A single tryptophan, the only one in the target's sequence, sits on a strand beside a patch of greasy helical side chains and a loop rich in aspartates. The target is a VapC family toxin from a type II toxin-antitoxin system in Mycobacteriales, and the binder was a nanobody. Every structure and binding effect described here was computed, and none was measured.

Target sequence: MGSNGLLDTSVLFSLDEIDPDELPDSWSISAITLAEIQAGPAAAKDPVEVARRANQAHVISELVDCIPFDARAAHAYAVIYAAVIQSGRKPARRAFDLLIASCAMAEGLDLYTRNPADFRGLEELIRIVAI

Starting nanobody: QVQLVESGGGSVQAGGSLRLSCVASGDTSRIIAYGWFRQAPGKEREGVAALDLITDKTYYADSVKGRFTVSLDNAKNTVYLQMNSLKPEDTALYYCAAARNILGREIRESKVDYWGQGTQVTVSA

Here is the predicted structure of the unmutated complex.
């Protein structure tokens, strides 16, 4: 019926720039993306920005479905890691991206990203939708 | 399920103001955008204003920018449309909308999941 997808961190942070018709009908984020958002307040330089980021993290936690990084995702990671090695790339440079891709693979979700180059070599394992 | 009930419509002379209200009830935990749409007789429904909750951005149709303001009172689950400097061209049936996706800069009707029944606004010259 409708499309279902996992948004990576780049899409979530650019929602105000994205045509909603490019988004899947339903979507979620991974726990990896949620962790990046939750870390945001500590990285901020002033109290106003700390508060803004804390509020953003709260809203996302309340309103957006979050896919856990669980044992099934960990098994998917082994396959993804091998594919990155075979493509000649270094997995450590893209650790968070590969963990997010692992959640998408384990759940059978299309992965929506602003940066498809970050996922080169994984196209046969997961459907990557550039937006 | 979400129910949306509009109120505040009526007749006003050009240059006047009205405030529309829309009370949302039911399971609003997955609503991430609210909007207002309008339909004049013989015309297609058009987006008027949107509020995307995740981005905290508001969007307006060009024809109403600077005159209309959308807002949300979370405590009351009530969406407002403040309409100032009303023109006869603003005459329409106004619908409250809620979505489980963003509405975006274009105020996408295709993304709306729940509609109110509408409230009539009539602006006389």
């Amino acid at each position: 019926m409708g499309s279902n997808g996992l948004l990576d961190t780049s899409v979530l942070f650019s929602l105000d720039e994205i045509d909603p018709d490019e988004l899947p009908d339903s979507w979620s984020i991974s726990a990896i993306t949620l962790a990046e958002i939750q870390a945001g307040p500590a990285a901020a330089k002033d109290p106003v920005e700390v508060a803004r980021r804390a509020n953003q993290a709260h809203v996302i936690s309340e309103l957006v479905d979050c896919i856990p990084f669980d044992a099934r995702a960990a098994h998917a990671y082994a396959v993804i890691y091998a594919a990155v090695i075979q493509s000649g790339r270094k997995p450590a440079r893209r650790a968070f991206d590969l963990l997010i891709a692992s959640c998408a693979m384990a759940e059978g979700l299309d992965l929506y990203t602003r940066n498809p180059a970050d996922f080169r070599g994984l196209e046969e394992l997961i459907r990557i939708v550039a937006i | 399920q979400v129910q949306l009930v509009e109120s505040g419509g009526g007749s006003v002379q050009a240059g006047g103001s009205l405030r529309l209200s829309c009370v949302a009830s039911g399971d609003t935990s997955r609503i991430i955008a609210y909007g207002w749409f309008r339909q004049a007789p013989g015309k297609e429904r058009e987006g008027v204003a949107a509020l995307d909750l995740i981005t905290d951005k508001t969007y307006y149709a060009d024809s109403v920018k600077g005159r209309f303001t959308v807002s949300l009172d979370n405590a009351k689950n009530t969406v407002y449309l403040q309409m100032n400097s009303l023109k006869p061209e603003d005459t329409a049936l106004y619908y409250c909308a809620a979505a489980r996706n963003i509405l975006g800069r274009e105020i996408r009707e295709s993304k709306v999941d729940y509609w109110g029944q509408g409230t009539q606004v009539t602006v006389s010259a």

Numbering runs sequentially along each chain, not by an antibody scheme. In the starting model, the nanobody's CDR1 reached the target's W27, L63 and D65, CDR2 lay against the hydrophobic patch and D16, and CDR3 followed the loop around P20. Each variant was made from, and compared with, the best design so far, called the working design. All mutations were in the binder.

## L53Y, Y59F and R108Q

With L53Y, Y59F and R108Q on the binder, predicted affinity fell far below that of the starting design. In CDR2, Y53 still rested against the target's L63, while F59 lost a marginal contact with D16. In CDR3, R108 had formed salt bridges with the target's D19 and D21, whereas neutral Q108 hydrogen-bonded to D19 and touched P20. Losing that charge pairing may have mattered, but the mutations could not be separated.

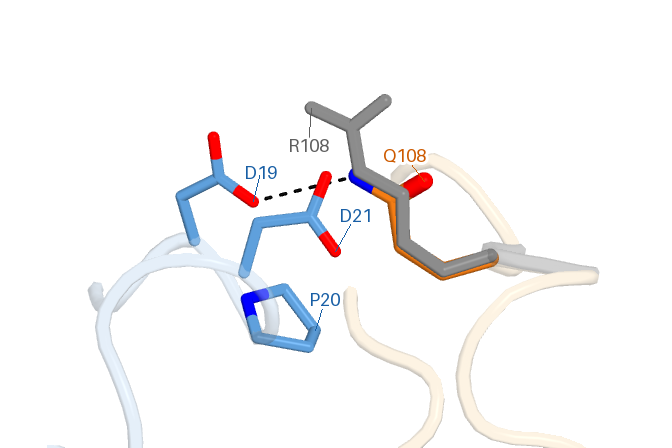
R108Q near the target's D19, P20 and D21, with the old side chain gray, the new one orange and target residues blue. Each close-up shows one of several predicted models, with close polar atoms joined by dashes; the description keeps to bonds found in a majority of the models.

## N101R and I102T

The N101R, I102T variant showed greatly reduced predicted binding, and could not be placed reliably on the target. In CDR3, N101 had hydrogen-bonded to the target's W27 and P24 backbone, while I102 nestled against L15, P20 and L23. A long arginine may not fit where a compact amide did, and threonine offers less hydrophobic surface.

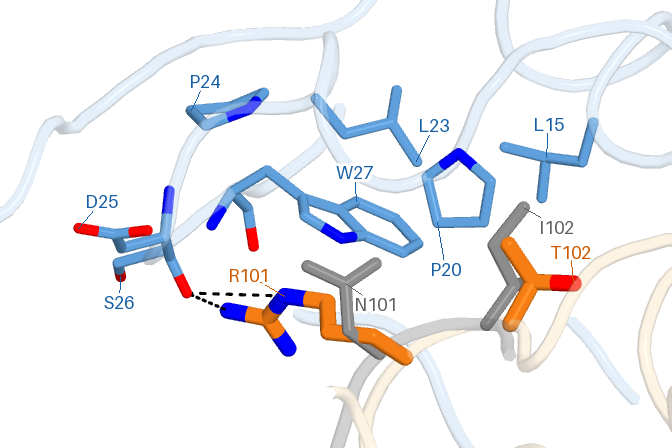
N101R and I102T near the target's L15, P20, L23, P24 and W27.

## N101Y and K111L

Carrying N101Y and K111L, the binder was predicted to underperform the working design badly, and its position was uncertain. Tyrosine put a bulky ring in place of N101's hydrogen-bonding amide. Further along CDR3, K111 had bonded to the backbone of the target's P20, something a leucine side chain cannot do. Either loss could have unsettled the loop.

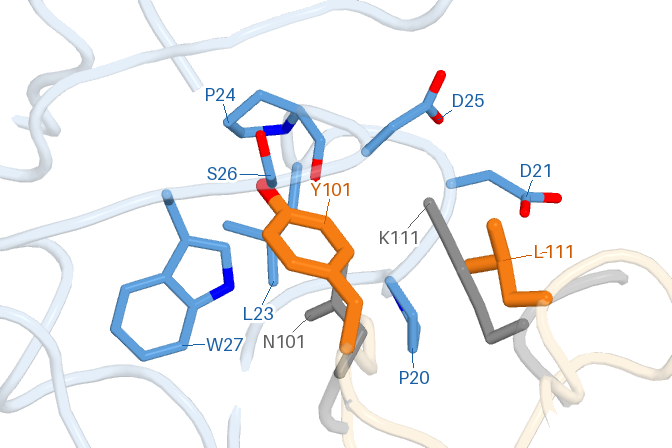
N101Y and K111L laid onto the earlier design's pose, near the target's P20, P24 and W27.

## S29L, I54W and T55K

S29L, I54W and T55K lowered predicted affinity sharply and left no trustworthy model of the complex. S29, in CDR1, had only grazed the target. In CDR2, however, I54 had sat against the target's L15, W27 and V64, and T55 against L15 and D16. Much larger side chains plausibly crowded this patch.

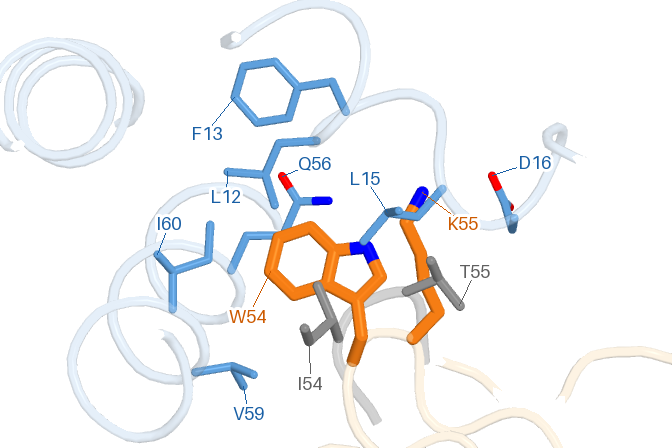
I54W and T55K near the target's L15, D16, V59 and I60.

## R30I, K57R and R108Y

The R30I, K57R, R108Y variant showed much weaker predicted binding. R30, in CDR1, had formed a salt bridge with the target's D65, and isoleucine made no lasting contact. R57 gained a bridge to the target's D16, while Y108 traded arginine's bridges for a hydrogen bond to D19 and packing along D19, P20 and D21. The binder's S110 also lost its bond to D21. The new contacts apparently did not cover the losses.

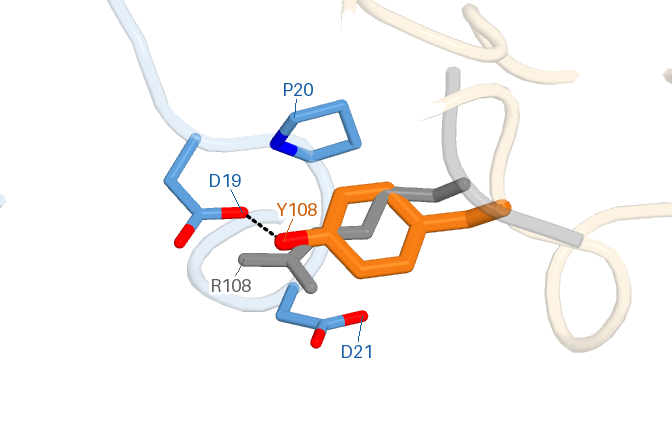
R108Y near the target's D19, P20 and D21.

## S29N and S110D

With S29N and S110D, the binder roughly matched the working design in predicted binding. N29 stayed peripheral. In CDR3, S110 had hydrogen-bonded to the target's D21, and aspartate put a like charge beside it instead. New salt bridges from the binder's K57 to D16 and K111 to D21 may have offset this and some lost packing. The starting design stayed in place.

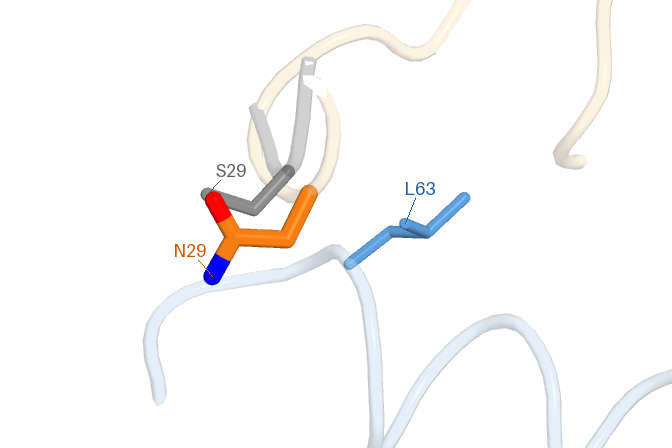
S29N near the target's L63.

## L53W and N101W

L53W and N101W brought a steep fall in predicted affinity, with no dependable binding geometry. L53 had leaned on the target's L63, and N101 had bonded to W27 and the P24 backbone. Arginine, tyrosine and tryptophan at 101 had now all accompanied an uncertain complex, suggesting little room there, although none was tested alone.

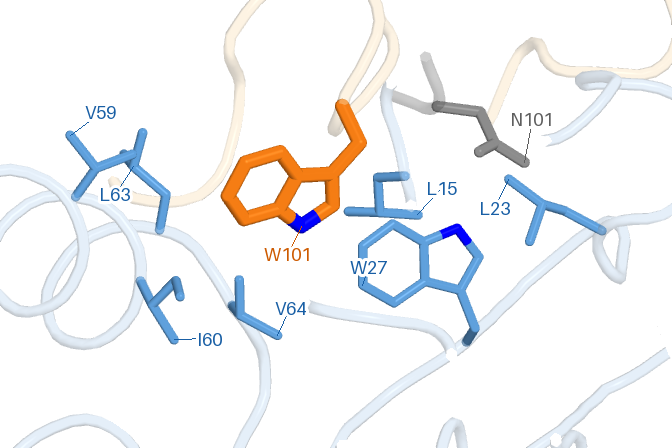
N101W near the target's L15, L23 and W27.

## L53F and D56Q

The L53F, D56Q variant showed improved predicted binding. F53 kept leucine's contact with the target's L63. The binder's D56, in CDR2, had made no consistent contact, but glutamine reached a target helix, hydrogen-bonding to N55 and the R52 backbone and resting against N55 and the target's own Q56. The binder's K57 also gained a salt bridge to D16. The longer, neutral amide is an appealing explanation, though F53 may have contributed. Both mutations entered the working design.

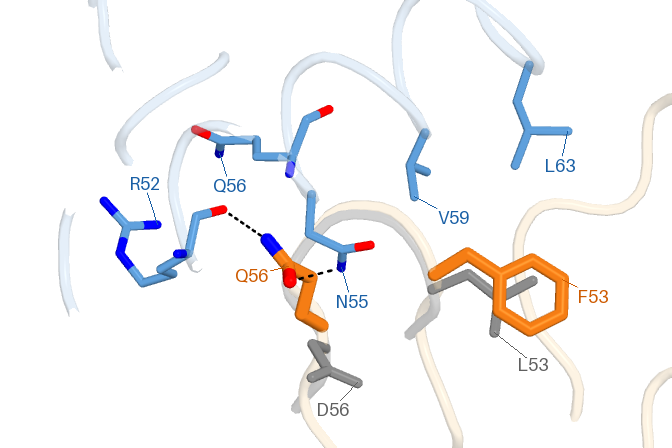
L53F and D56Q near the target's R52, N55, Q56 and L63.

## S29R, L103I and E106H

Carrying S29R, L103I and E106H, the binder was predicted to outperform the working design. R29 only brushed the target's L63, and I103 only brushed P20, like the residues they replaced. In CDR3, E106 had held a negative charge close to the target's D19, whereas histidine made no persistent contact. Relief of that repulsion may explain the gain, which came despite lost contacts from the binder's R108 and K111. All three mutations were kept.

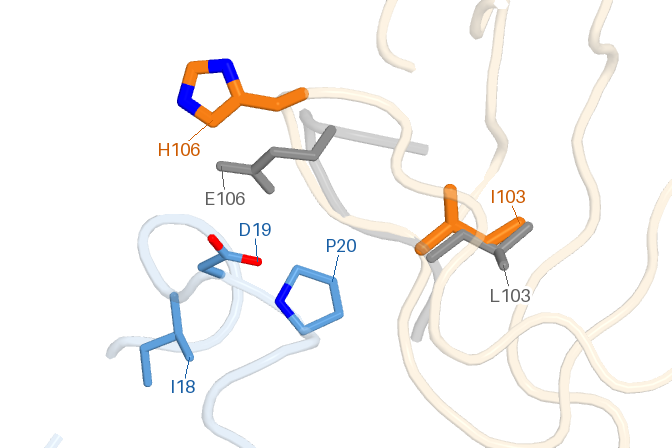
E106H and L103I near the target's I18, D19 and P20.

## I54A and T55H

I54A and T55H cut predicted affinity heavily. In the working design, I54 lay against the target's L15, W27 and I60, but alanine scarcely reached the patch. H55 retained threonine's contacts with L15 and D16. Lost hydrophobic packing at 54 seems the likelier cause, though the histidine could have played a part.

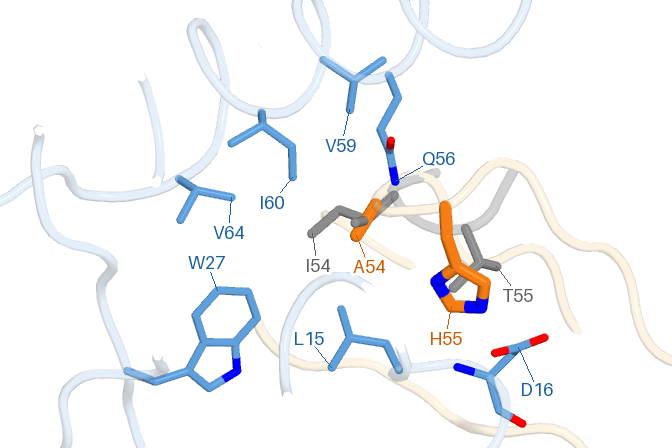
I54A and T55H near the target's L15, D16, W27 and I60.

## R29N and I54L

The R29N, I54L variant showed reduced predicted binding. Position 29 remained at the fringe. L54 kept isoleucine's contacts with the target's L15, W27 and I60 and added V64, while the binder's R108 slipped off P20. The contacts do not clearly explain the decline. Isoleucine's branching may fit better, or R29's charge may have helped against this acidic surface.

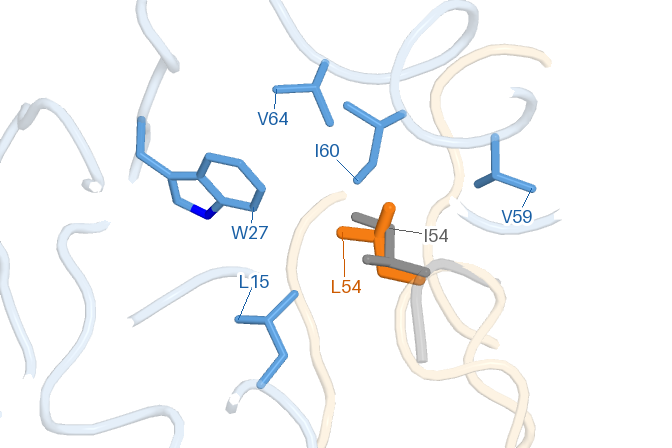
I54L near the target's L15, W27, I60 and V64.

## I54N and Y59R

With I54N and Y59R, the binder fell far short of the working design in predicted binding and had no well-defined placement. Y59 had only skimmed the target's D16, while I54 had occupied the patch formed by L15, W27 and I60. A polar amide would probably be a poor partner for those greasy side chains.

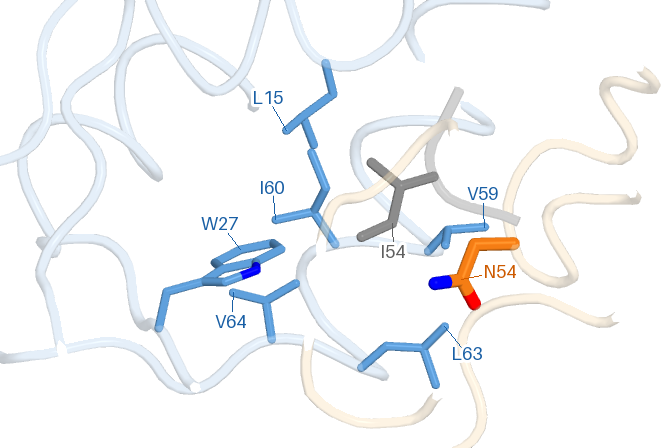
I54N laid onto the earlier design's pose, near the target's L15, W27 and I60.

## T55D and I103L

T55D and I103L caused a large drop in predicted affinity. I103L restored the starting residue, still hardly touching the target's P20. T55 had fitted against the target's L15 and D16, but aspartate largely withdrew, and the binder's N101 lost a bond to the D25 backbone. An acid would be expected to suit neither the leucine nor the neighbouring negative charge.

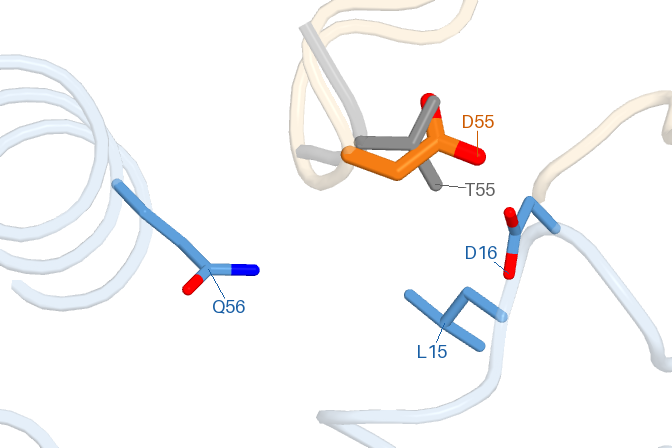
T55D near the target's L15, D16 and Q56.

## R30L, T55S and K57F

The R30L, T55S, K57F variant showed far weaker predicted binding. L30 lost the salt bridge to the target's D65, and F57 still touched D16 but could not pair with its charge. S55, lacking threonine's methyl group, made only glancing contact with L15 and D16. Any of these losses could have contributed.

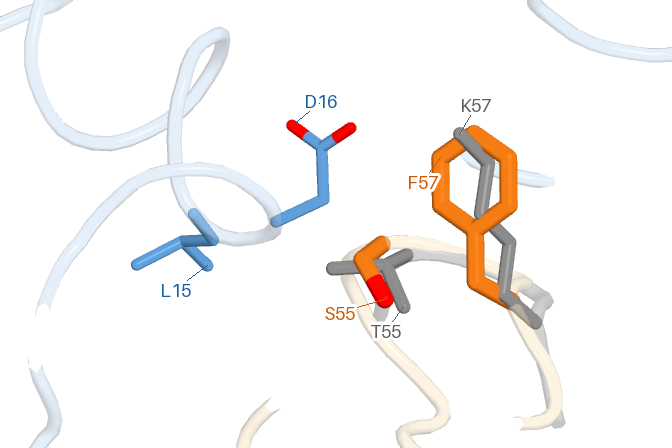
T55S and K57F near the target's L15 and D16.

## D52E and R108Y

Carrying D52E and R108Y, the binder was predicted to bind better than the working design. Binder position 52, in CDR2, had no stable target contact before or after. Y108 gave up the salt bridges to the target's D19 and D21 and laid its ring against D19 and P20. The binder's I102 gained contact with I18 and R105 with E17, while I32 met W27 as I54 left it.

R108Y had earlier appeared in a much poorer variant, so its companions or background evidently mattered. Better packing along the loop may have repaid the lost charge, though an indirect effect of E52 was possible. Both mutations were carried forward.

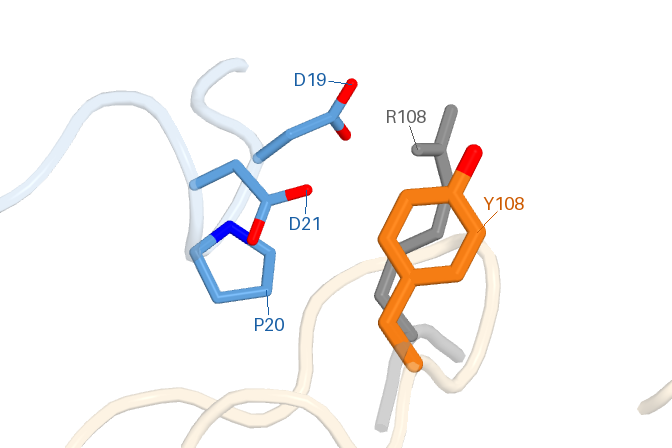
R108Y near the target's D19, P20 and D21.

## R30K and F53T

R30K and F53T left predicted affinity far below the working design's. K30 preserved the salt bridge to the target's D65, but T53 made little contact with L63, where phenylalanine had sat firmly. CDR3 also lost contacts with the target's E17, I18 and D25. This points toward lost packing at 53, although lysine may not fully substitute for arginine.

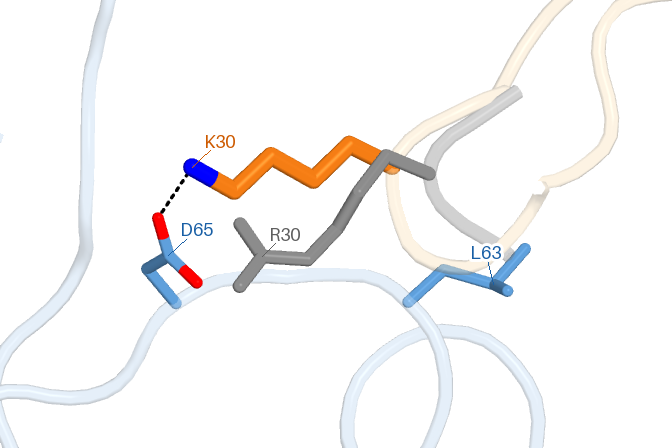
R30K near the target's L63 and D65.

## R30N and Y59H

The R30N, Y59H variant showed greatly reduced predicted binding. Short, neutral N30 could not keep the salt bridge to the target's D65, and H59 lost tyrosine's faint contact with D16. The binder's K57 also lost its bridge to D16, and CDR3 its packing against E17 and I18. Losing the charge at 30 plausibly contributed, but Y59 may have supported its neighbours.

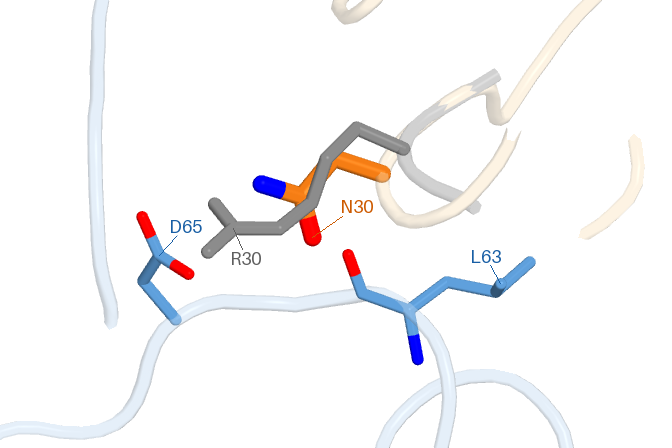
R30N near the target's L63 and D65.

## What the target wants

The best design overall carried S29R, D52E, L53F, D56Q, L103I, E106H and R108Y. It was predicted to bind far better than the start, with a confidently modelled interface.

Final nanobody: QVQLVESGGGSVQAGGSLRLSCVASGDTRRIIAYGWFRQAPGKEREGVAALEFITQKTYYADSVKGRFTVSLDNAKNTVYLQMNSLKPEDTALYYCAAARNIIGRHIYESKVDYWGQGTQVTVSA

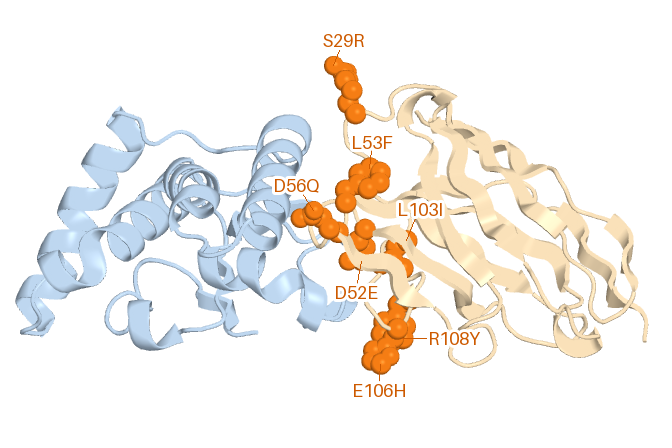
The whole final complex, with the target pale blue, the binder pale orange and side chains that differ from the start as orange spheres.

Because mutations always came in groups, these preferences are inferences. The predictions favor a hydrophobic centre, with the binder's I54 against the target's L15 and I60, F53 against L63, I32 against W27 and L63, and I102 against L15, I18, P20 and L23. Beside it, they favor compact polar side chains: T55 by the target's L15 and D16, and N101 bonding to W27 and the loop backbone.

Around the rim, the models favor positive charges, with the binder's R30, K57 and K111 pairing with the target's D65, D16 and D25. They also favor a binder glutamine at 56 reaching the target's N55, and can accommodate a tyrosine at 108 against D19 and P20.

The predictions argue against bulk at binder position 101, against shrinking, enlarging or adding polarity to I54, and against replacing T55 or R30. Acids at 55 and 106, near the target's D16 and D19, also look best avoided, although one at 110 was tolerated.